# Editing a minibinder against a bacterial cell wall hydrolase

Target, a bacterial cell wall hydrolase: MSETKKSGFEVFEGLDDKKLMALCLWGEARGEPLSGKIGIAFVIMNRVKKDGWFGSTIKKVILKPKQFSCFNEKDPNRVKLVMLAQNWDYFFQKDKALRECYYVAEKIIEDNTFQDNVFGATHYKTAKCRASWADSMQLVAVIGNHEFYVEKKEETHGN

Starting binder: QKKKYLIVEGYKKGGKLVFRRVLELENGKAEINGVIVSVSDVAKYLKEIFVDDFDVEIKRLEEVN

Predicted complex (target, then binder):
């Protein structure tokens, strides 16, 4: 494996957390309102806080296989994400949605500008998508085209 | 001793749900995102999280056992 033929995973693994989160938000929510991008960013951070199956770092959570479809090998967005990563300065200048995603990522990672508008949610789906896990979870927010869910772990687990 | 809960639902103009919370009350206060808030301030605090994005209206605010 040479540096001239880096895999998509190697490209993404080499990014700092802000850029990687920005790409995730771009792939998942580039057309969503700012609050929707913020909500997904908090899902990522809430998963990190759970420090378990999801992964213990931003990078592990985002790159865990099959968790964010835009990173799936056959997803149409994956090629676009690689292109953005390898040509960051060019696309950051040209793509308003990428700049907005990076802004959200920067603020979520580096300070407390935003408050968790999805209230500890670790899952989301589009309204039309059916997901079996949703039946056992509690809907806590609806932002843009996304529904956000937290586990129904009784009040003893409702931190 | 019985536990008290606060059920809070916020909606957009037009009736679409924005949030639903079931908050355990301890000494007349709830915890939201790590912040302790009195029952009288819960609605204001939740609306501030959304900061005019949705023009949110609280349509359900009730204590239950």
């Amino acid at each position: 494996m040479s540096e001239t033929k880096k895999s998509g995973f190697e490209v993404f693994e080499g990014l700092d957390d802000k850029k990687l989160m920005a790409l995730c938000l771009w792939g998942e929510a580039r057309g969503e309102p700012l609050s929707g991008k913020i909500g997904i960013a908090f899902v990522i951070m809430n998963r990190v806080k759970k420090d378990g199956w999801f992964g213990s770092t931003i990078k592990k959570v985002i790159l865990k296989p099959k968790q964010f479809s835009c990173f799936n090998e056959k997803d149409p967005n994956r090629v676009k994400l690689v292109m953005l990563a390898q040509n960051w300065d060019y696309f950051f200048q040209k793509d308003k949605a990428l700049r907005e995603c990076y802004y959200v990522a920067e603020k979520i990672i580096e300070d407390n500008t935003f408050q968790d508008n999805v209230f500890g949610a670790t899952h989301y789906k589009t309204a039309k998508c059916r997901a079996s896990w949703a039946d056992s979870m509690q809907l806590v927010a609806v932002i843009g085209n996304h529904e956000f869910y937290v586990e129904k772990k009784e009040e003893t687990h409702g931190n | 001793q019985k536990k008290k809960y606060l059920i809070v639902e916020g909606y957009k103009k037009g009736g679409k749900l924005v949030f639903r919370r079931v908050l355990e009350l301890e000494n007349g206060k709830a915890e939201i995102n790590g912040v302790i808030v009195s029952v009288s301030d819960v609605a204001k605090y939740l609306k501030e999280i959304f900061v005019d994005d949705f023009d949110v209206e609280i349509k359900r605010l009730e204590e239950v056992n």

Every structure and binding outcome here comes from computation rather than experiment.

## F to V at position 19

Binder F19, on the second strand, rests against target F119. Introducing valine lowers the predicted affinity, and no reliable pose emerges. Valine probably cannot reach as far as the ring it replaces. The starting design remains the incumbent, the best so far and the basis of the next variant.

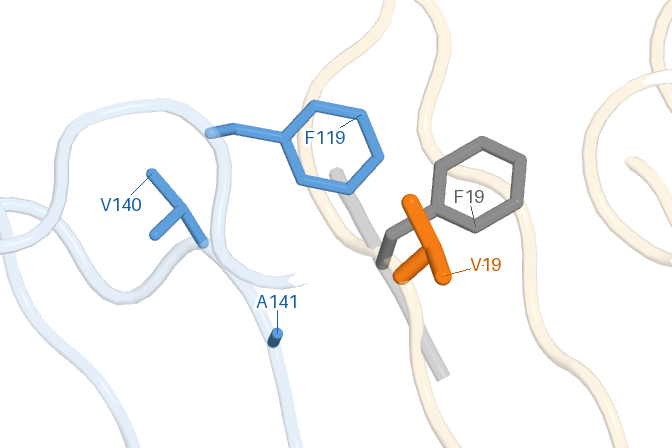
F to V at position 19 near target F119, V140 and A141, with the old side chain gray, the new one orange and target residues blue. These views use one predicted model apiece and draw its polar contacts as dashes; a bond that most other predictions lack is treated as absent in the text.

## I to V at position 32, N to D at 33, D to S at 53

Binder I32, on the third strand, contacts target F119. In the binder's loops, N33 hydrogen-bonds to the target's D116 backbone and D53 grazes target S35. This variant's predicted grip is looser, and its placement is uncertain. An acid beside D116 may be repelled, but the three edits cannot be separated. All are dropped.

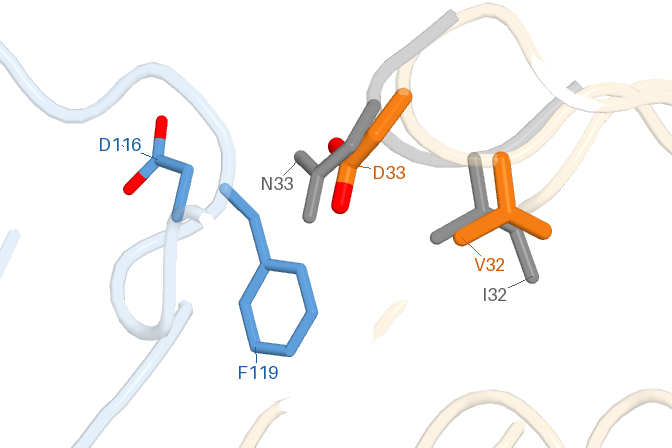
N to D at position 33 and I to V at 32, overlaid on the earlier pose near target D116 and F119.

## R to N at position 21

Binder R21, on the second strand, lies against target F119. If asparagine is engineered in, the target is expected to find the binder a looser partner. No dependable pose results, perhaps because a short amide cannot cover an aromatic ring as long, flat-tipped arginine can. R21 stays.

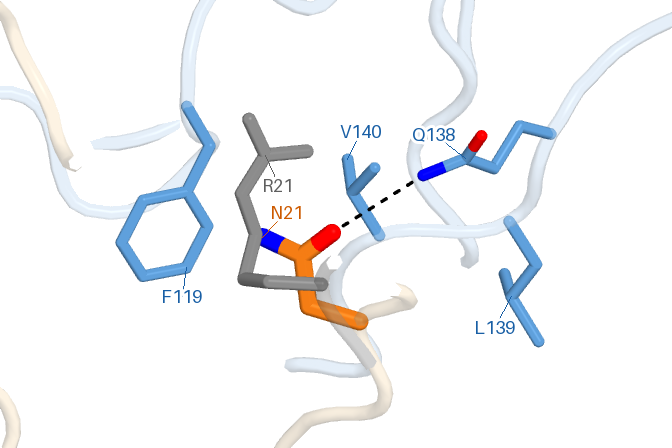
R to N at position 21 near target F119, Q138, L139 and V140.

## F to L at position 50

Binder loop residue F50 touches target N117, F119 and I143. Introducing leucine lowers the computed affinity and leaves the docking unresolved. Leucine is also hydrophobic, so the size and flatness of the ring probably matter. F50 is retained.

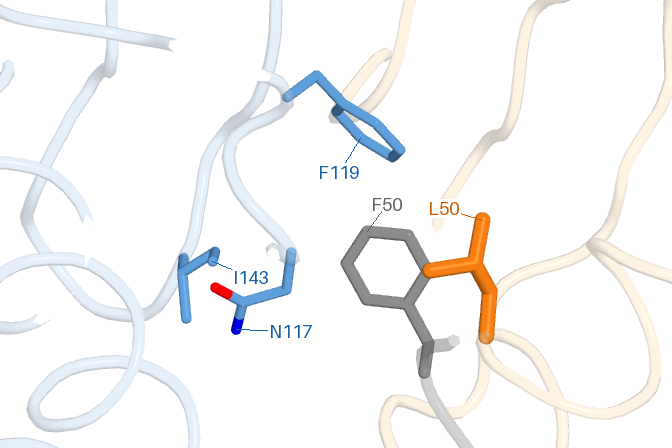
F to L at position 50, overlaid on the earlier pose near target N117, F119 and I143.

## F to D at position 54

Binder loop residue F54 leans on target I143. The aspartate variant's modelled grip is looser, with no trustworthy pose. A likely reason is the cost of putting a charge, which prefers water, beside a hydrophobic side chain. The edit is discarded.

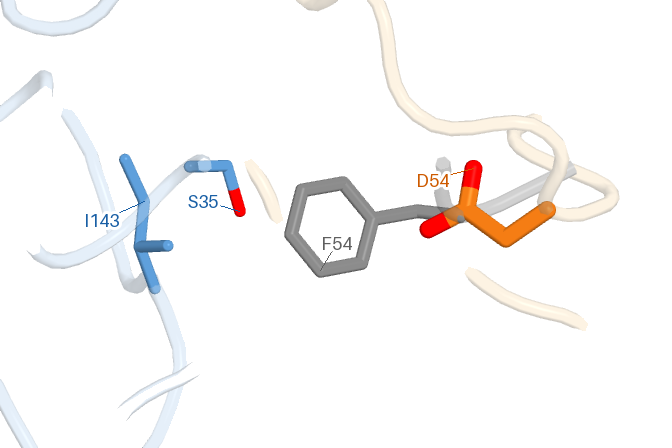
F to D at position 54, overlaid on the earlier pose near target S35 and I143.

## G to D at position 14, V to K at 39, E to S at 48

Binder G14 sits in a loop, and V39 and E48 in the helix; none steadily touches the target. With these edits, the target is predicted to find the binder a tighter partner. The new residues make no lasting contact either, and binder K16 loses its hydrogen bond to the target's G144 backbone, so contacts do not explain the gain. This variant becomes the incumbent.

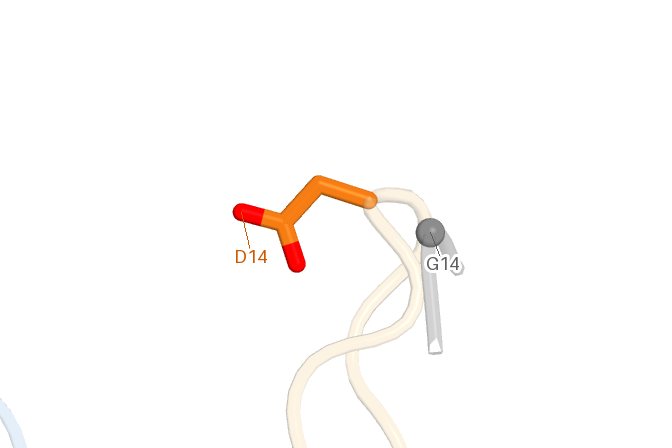
G to D at position 14, with no target residue close enough to draw.

## R to D at position 21, V to I at 22, F to W at 50

Binder R21 and F50 both contact target F119, and F50 also meets N117, while strand residue V22 has no regular partner. Introducing these edits sharply lowers the predicted affinity, and no clear pose is found. Short aspartate may leave F119 uncovered, or tryptophan may crowd it. The incumbent stands.

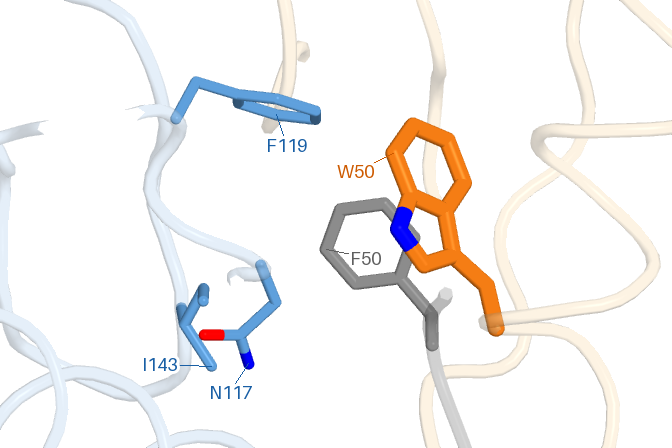
F to W at position 50, overlaid on the earlier pose near target N117, F119 and I143.

## N to L at position 33

Binder N33 lies against target D116 and hydrogen-bonds to its backbone. The leucine variant's predicted grip is much looser, and its position is unsettled. Leucine is similar in size but has no polar side-chain atoms, which suggests that the amide is what suits this site. N33 stays.

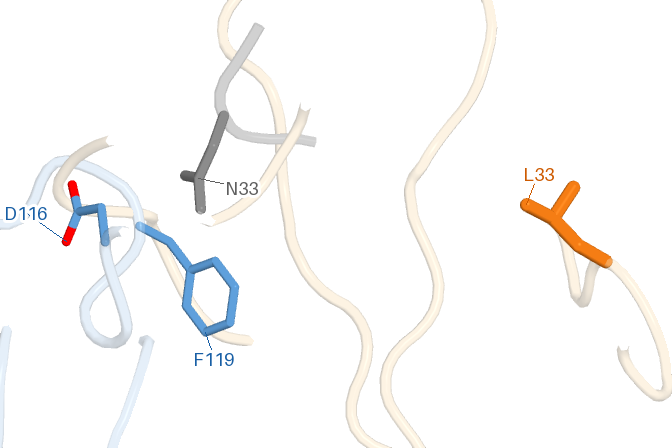
N to L at position 33, overlaid on the earlier pose near target D116 and F119.

## L to K at position 17, F to Y at 50

Binder loop residue L17 only brushes target V142, whereas F50 sits against target N117 and F119. If both edits are made, the target is expected to find a far looser partner. The model cannot place it reliably. Tyrosine's hydroxyl may be awkward to bury, though the lysine could also be responsible. Neither is kept.

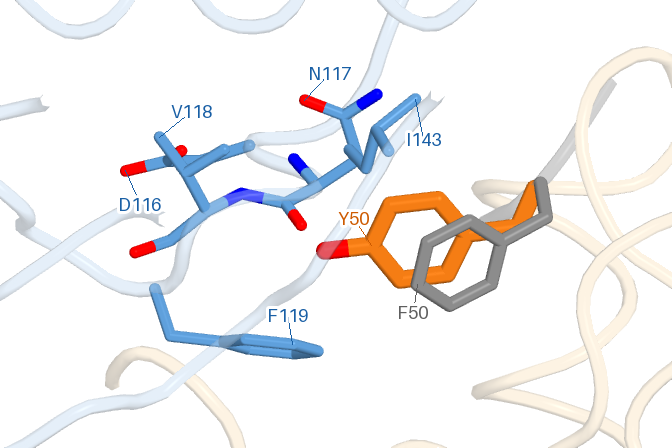
F to Y at position 50, overlaid on the earlier pose near target D116, N117, V118, F119 and I143.

## L to K at position 17, F to V at 19

Binder L17 grazes target V142, and in this incumbent F19 contacts target A141 as well as F119. Introducing the pair greatly lowers the computed affinity, with no convincing pose. Valine at 19 was already unfavorable alone, so loss of the ring plausibly contributes. Both edits are dropped.

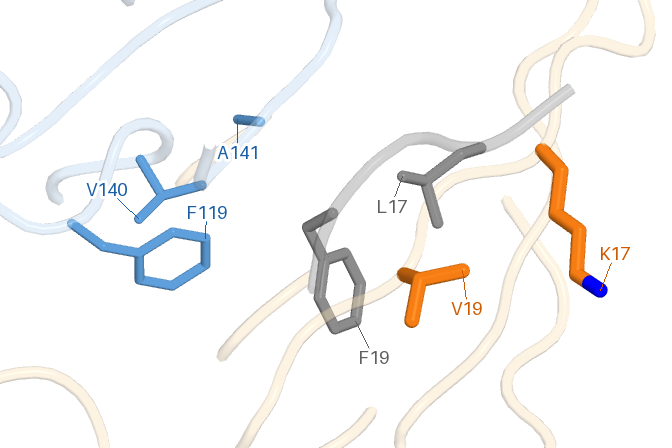
F to V at position 19 and L to K at 17, overlaid on the earlier pose near target F119, V140 and A141.

## N to S at position 33, F to Y at 50

Binder N33 bonds to the target's D116 backbone, and F50 meets target N117 and F119. This variant's modelled grip is much looser, and its docking is doubtful. Serine may be too short to keep the bond. Tyrosine at 50 now appears in two weakened variants, although never alone. The incumbent is unchanged.

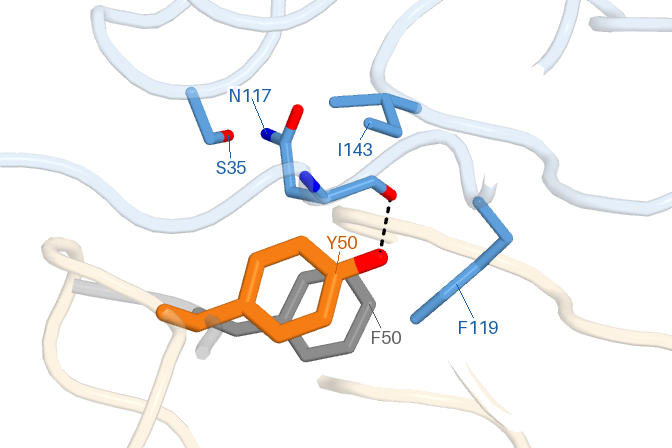
F to Y at position 50 near target S35, N117, F119 and I143.

## V to A at position 22, F to I at 54

Binder V22 makes no steady target contact, while F54 rests on target I143. With these edits, the target is predicted to find the binder an essentially unchanged partner. Neither new residue holds a contact. Binder R20 also loses its backbone bond to target V140, and binder I49 its contact with F119. The ring at 54 thus seems dispensable, pointing to charge as the earlier trouble with aspartate. The incumbent stays.

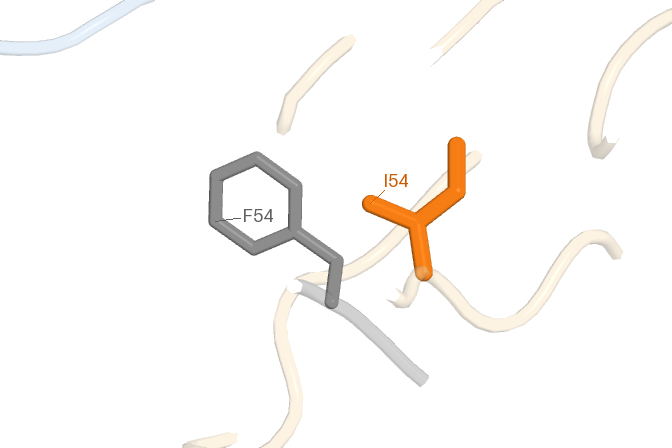
F to I at position 54, with the old binder overlaid on the new pose and no target residue close enough to draw.

## I to W at position 32

Binder I32 nestles against target F119. Introducing tryptophan lowers the predicted affinity steeply and yields no reliable complex. Its double ring is probably too bulky among the binder side chains already gathered around F119. I32 is retained.

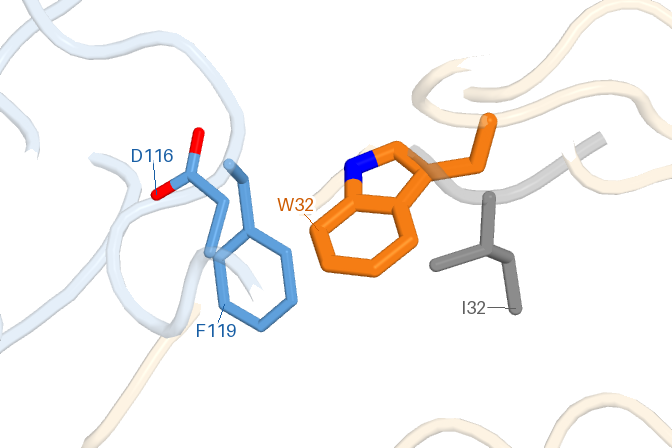
I to W at position 32 near target D116 and F119.

## R to E at position 21, I to V at 32

Binder R21 and I32 reach target F119 from separate strands. The variant's computed grip is far looser, with an uncertain pose. Both replacements are shorter and may cover the ring less well, and glutamate also reverses a charge. Their shares cannot be told apart, and both are discarded.

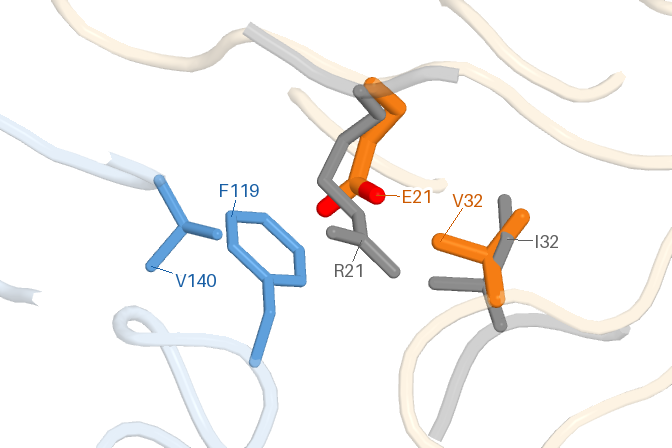
R to E at position 21 and I to V at 32, overlaid on the earlier pose near target F119 and V140.

## D to E at position 52, F to V at 54

Binder loop residue D52 hydrogen-bonds to both the backbone and side chain of target S35, and F54 contacts target I143. If these edits are engineered in, the target is expected to find a much tighter partner. E52 keeps only the side-chain bond, and V54 has no steady contact. The loop may settle more comfortably, but the contacts do not explain the gain, and neither edit can take sole credit. This variant is the new incumbent.

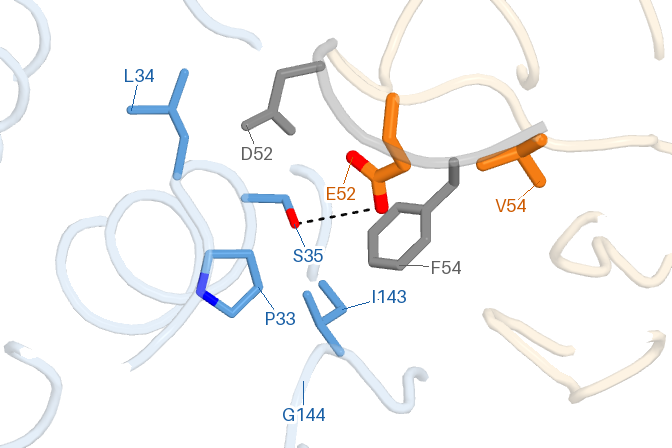
D to E at position 52 and F to V at 54 near target P33, L34, S35, I143 and G144.

## L to W at position 17, N to D at 33

Binder L17 lightly touches target V142, and N33 still bonds to the target's D116 backbone. Introducing the pair sharply lowers the modelled affinity, leaving no credible pose. Aspartate lacks asparagine's side-chain hydrogen-bond donor and brings like charges together, though tryptophan's bulk may contribute. Neither edit is kept.

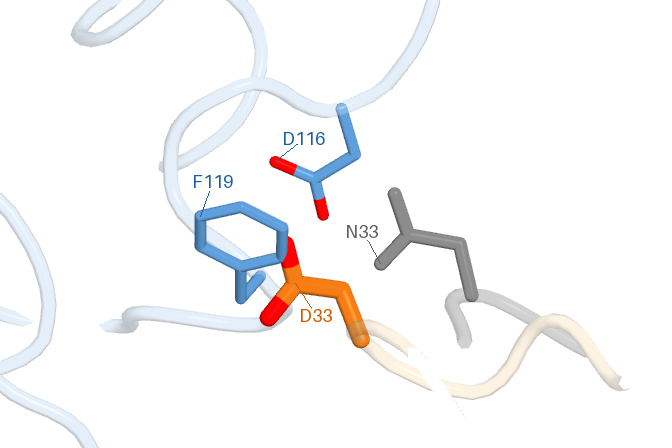
N to D at position 33, overlaid on the earlier pose near target D116 and F119.

## F to G at position 19, R to Q at 21, I to L at 49

All three binder residues contact target F119. F19 also touches target A141, and helix residue I49 reaches target Q115 and N117. This variant's predicted grip is much looser, and its placement is unresolved. Glycine removes a ring and may destabilize the strand, but any of the edits could disturb the packing around F119. The incumbent stands.

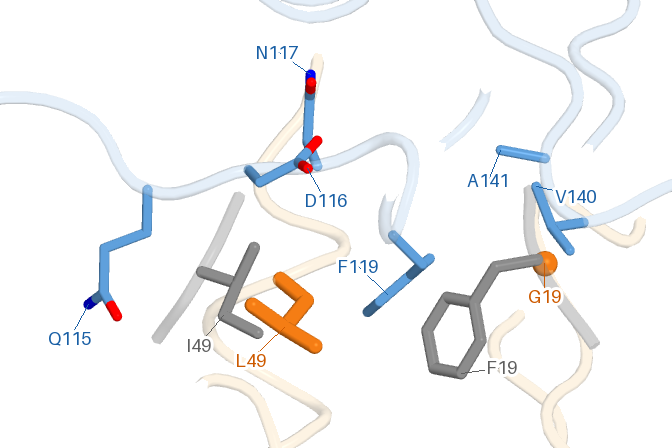
I to L at position 49 and F to G at 19, overlaid on the earlier pose near target Q115, D116, N117, F119, V140 and A141.

## Y to K at position 45

Binder helix residue Y45 hydrogen-bonded to target Q115 in the starting design but only skims it in the incumbent. With lysine here, the target is predicted to find the binder a tighter partner. K45 forms a hydrogen bond to Q115, although binder I32 loses its contact with F119. Flexible lysine probably reaches the glutamine more easily than rigid tyrosine does. The edit is carried forward.

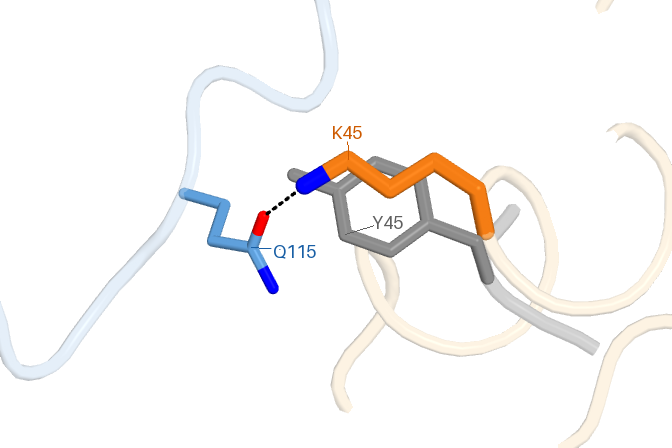
Y to K at position 45 near target Q115.

## What the target wants from a binder

This last variant is the best overall, with a confidently modelled interface and a predicted affinity far above that of the start. It carries D14, K39, K45, S48, E52 and V54.

Final binder: QKKKYLIVEGYKKDGKLVFRRVLELENGKAEINGVIVSKSDVAKKLKSIFVEDVDVEIKRLEEVN

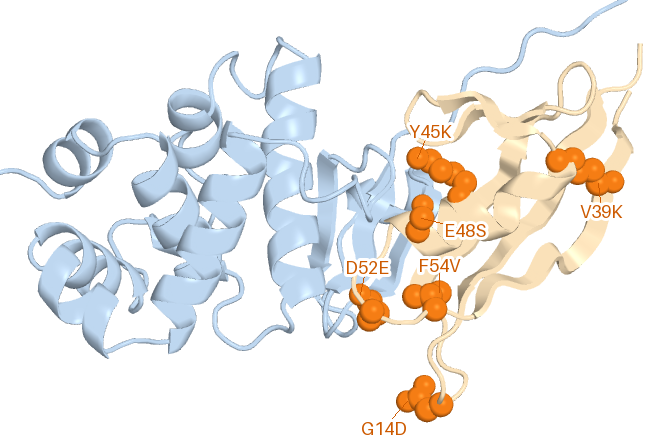
The final complex, with the target pale blue, the binder pale orange and side chains that differ from the start as orange spheres.

The predictions favor a binder that surrounds target F119 with F19, R21, L46, I49 and F50. Phenylalanine is preferred at 19 and 50, and long arginine at 21. Alongside this cluster, binder V18 and R20 pair backbone to backbone with target V142 and V140, while binder V51 packs against target S35, I38 and F114.

At the target's polar loop, the predictions favor hydrogen-bond donors: binder N33 for the D116 backbone and K45 for Q115. Binder E52 and V54 are favored as a pair, although neither holds a steady contact in the final model.

The edits to avoid, on these predictions, are smaller side chains at binder positions 19, 21 and 50, tryptophan at 32, replacement of the amide at 33, and aspartate at 54. Larger rings at 50 also look unpromising, though they appear only alongside other edits.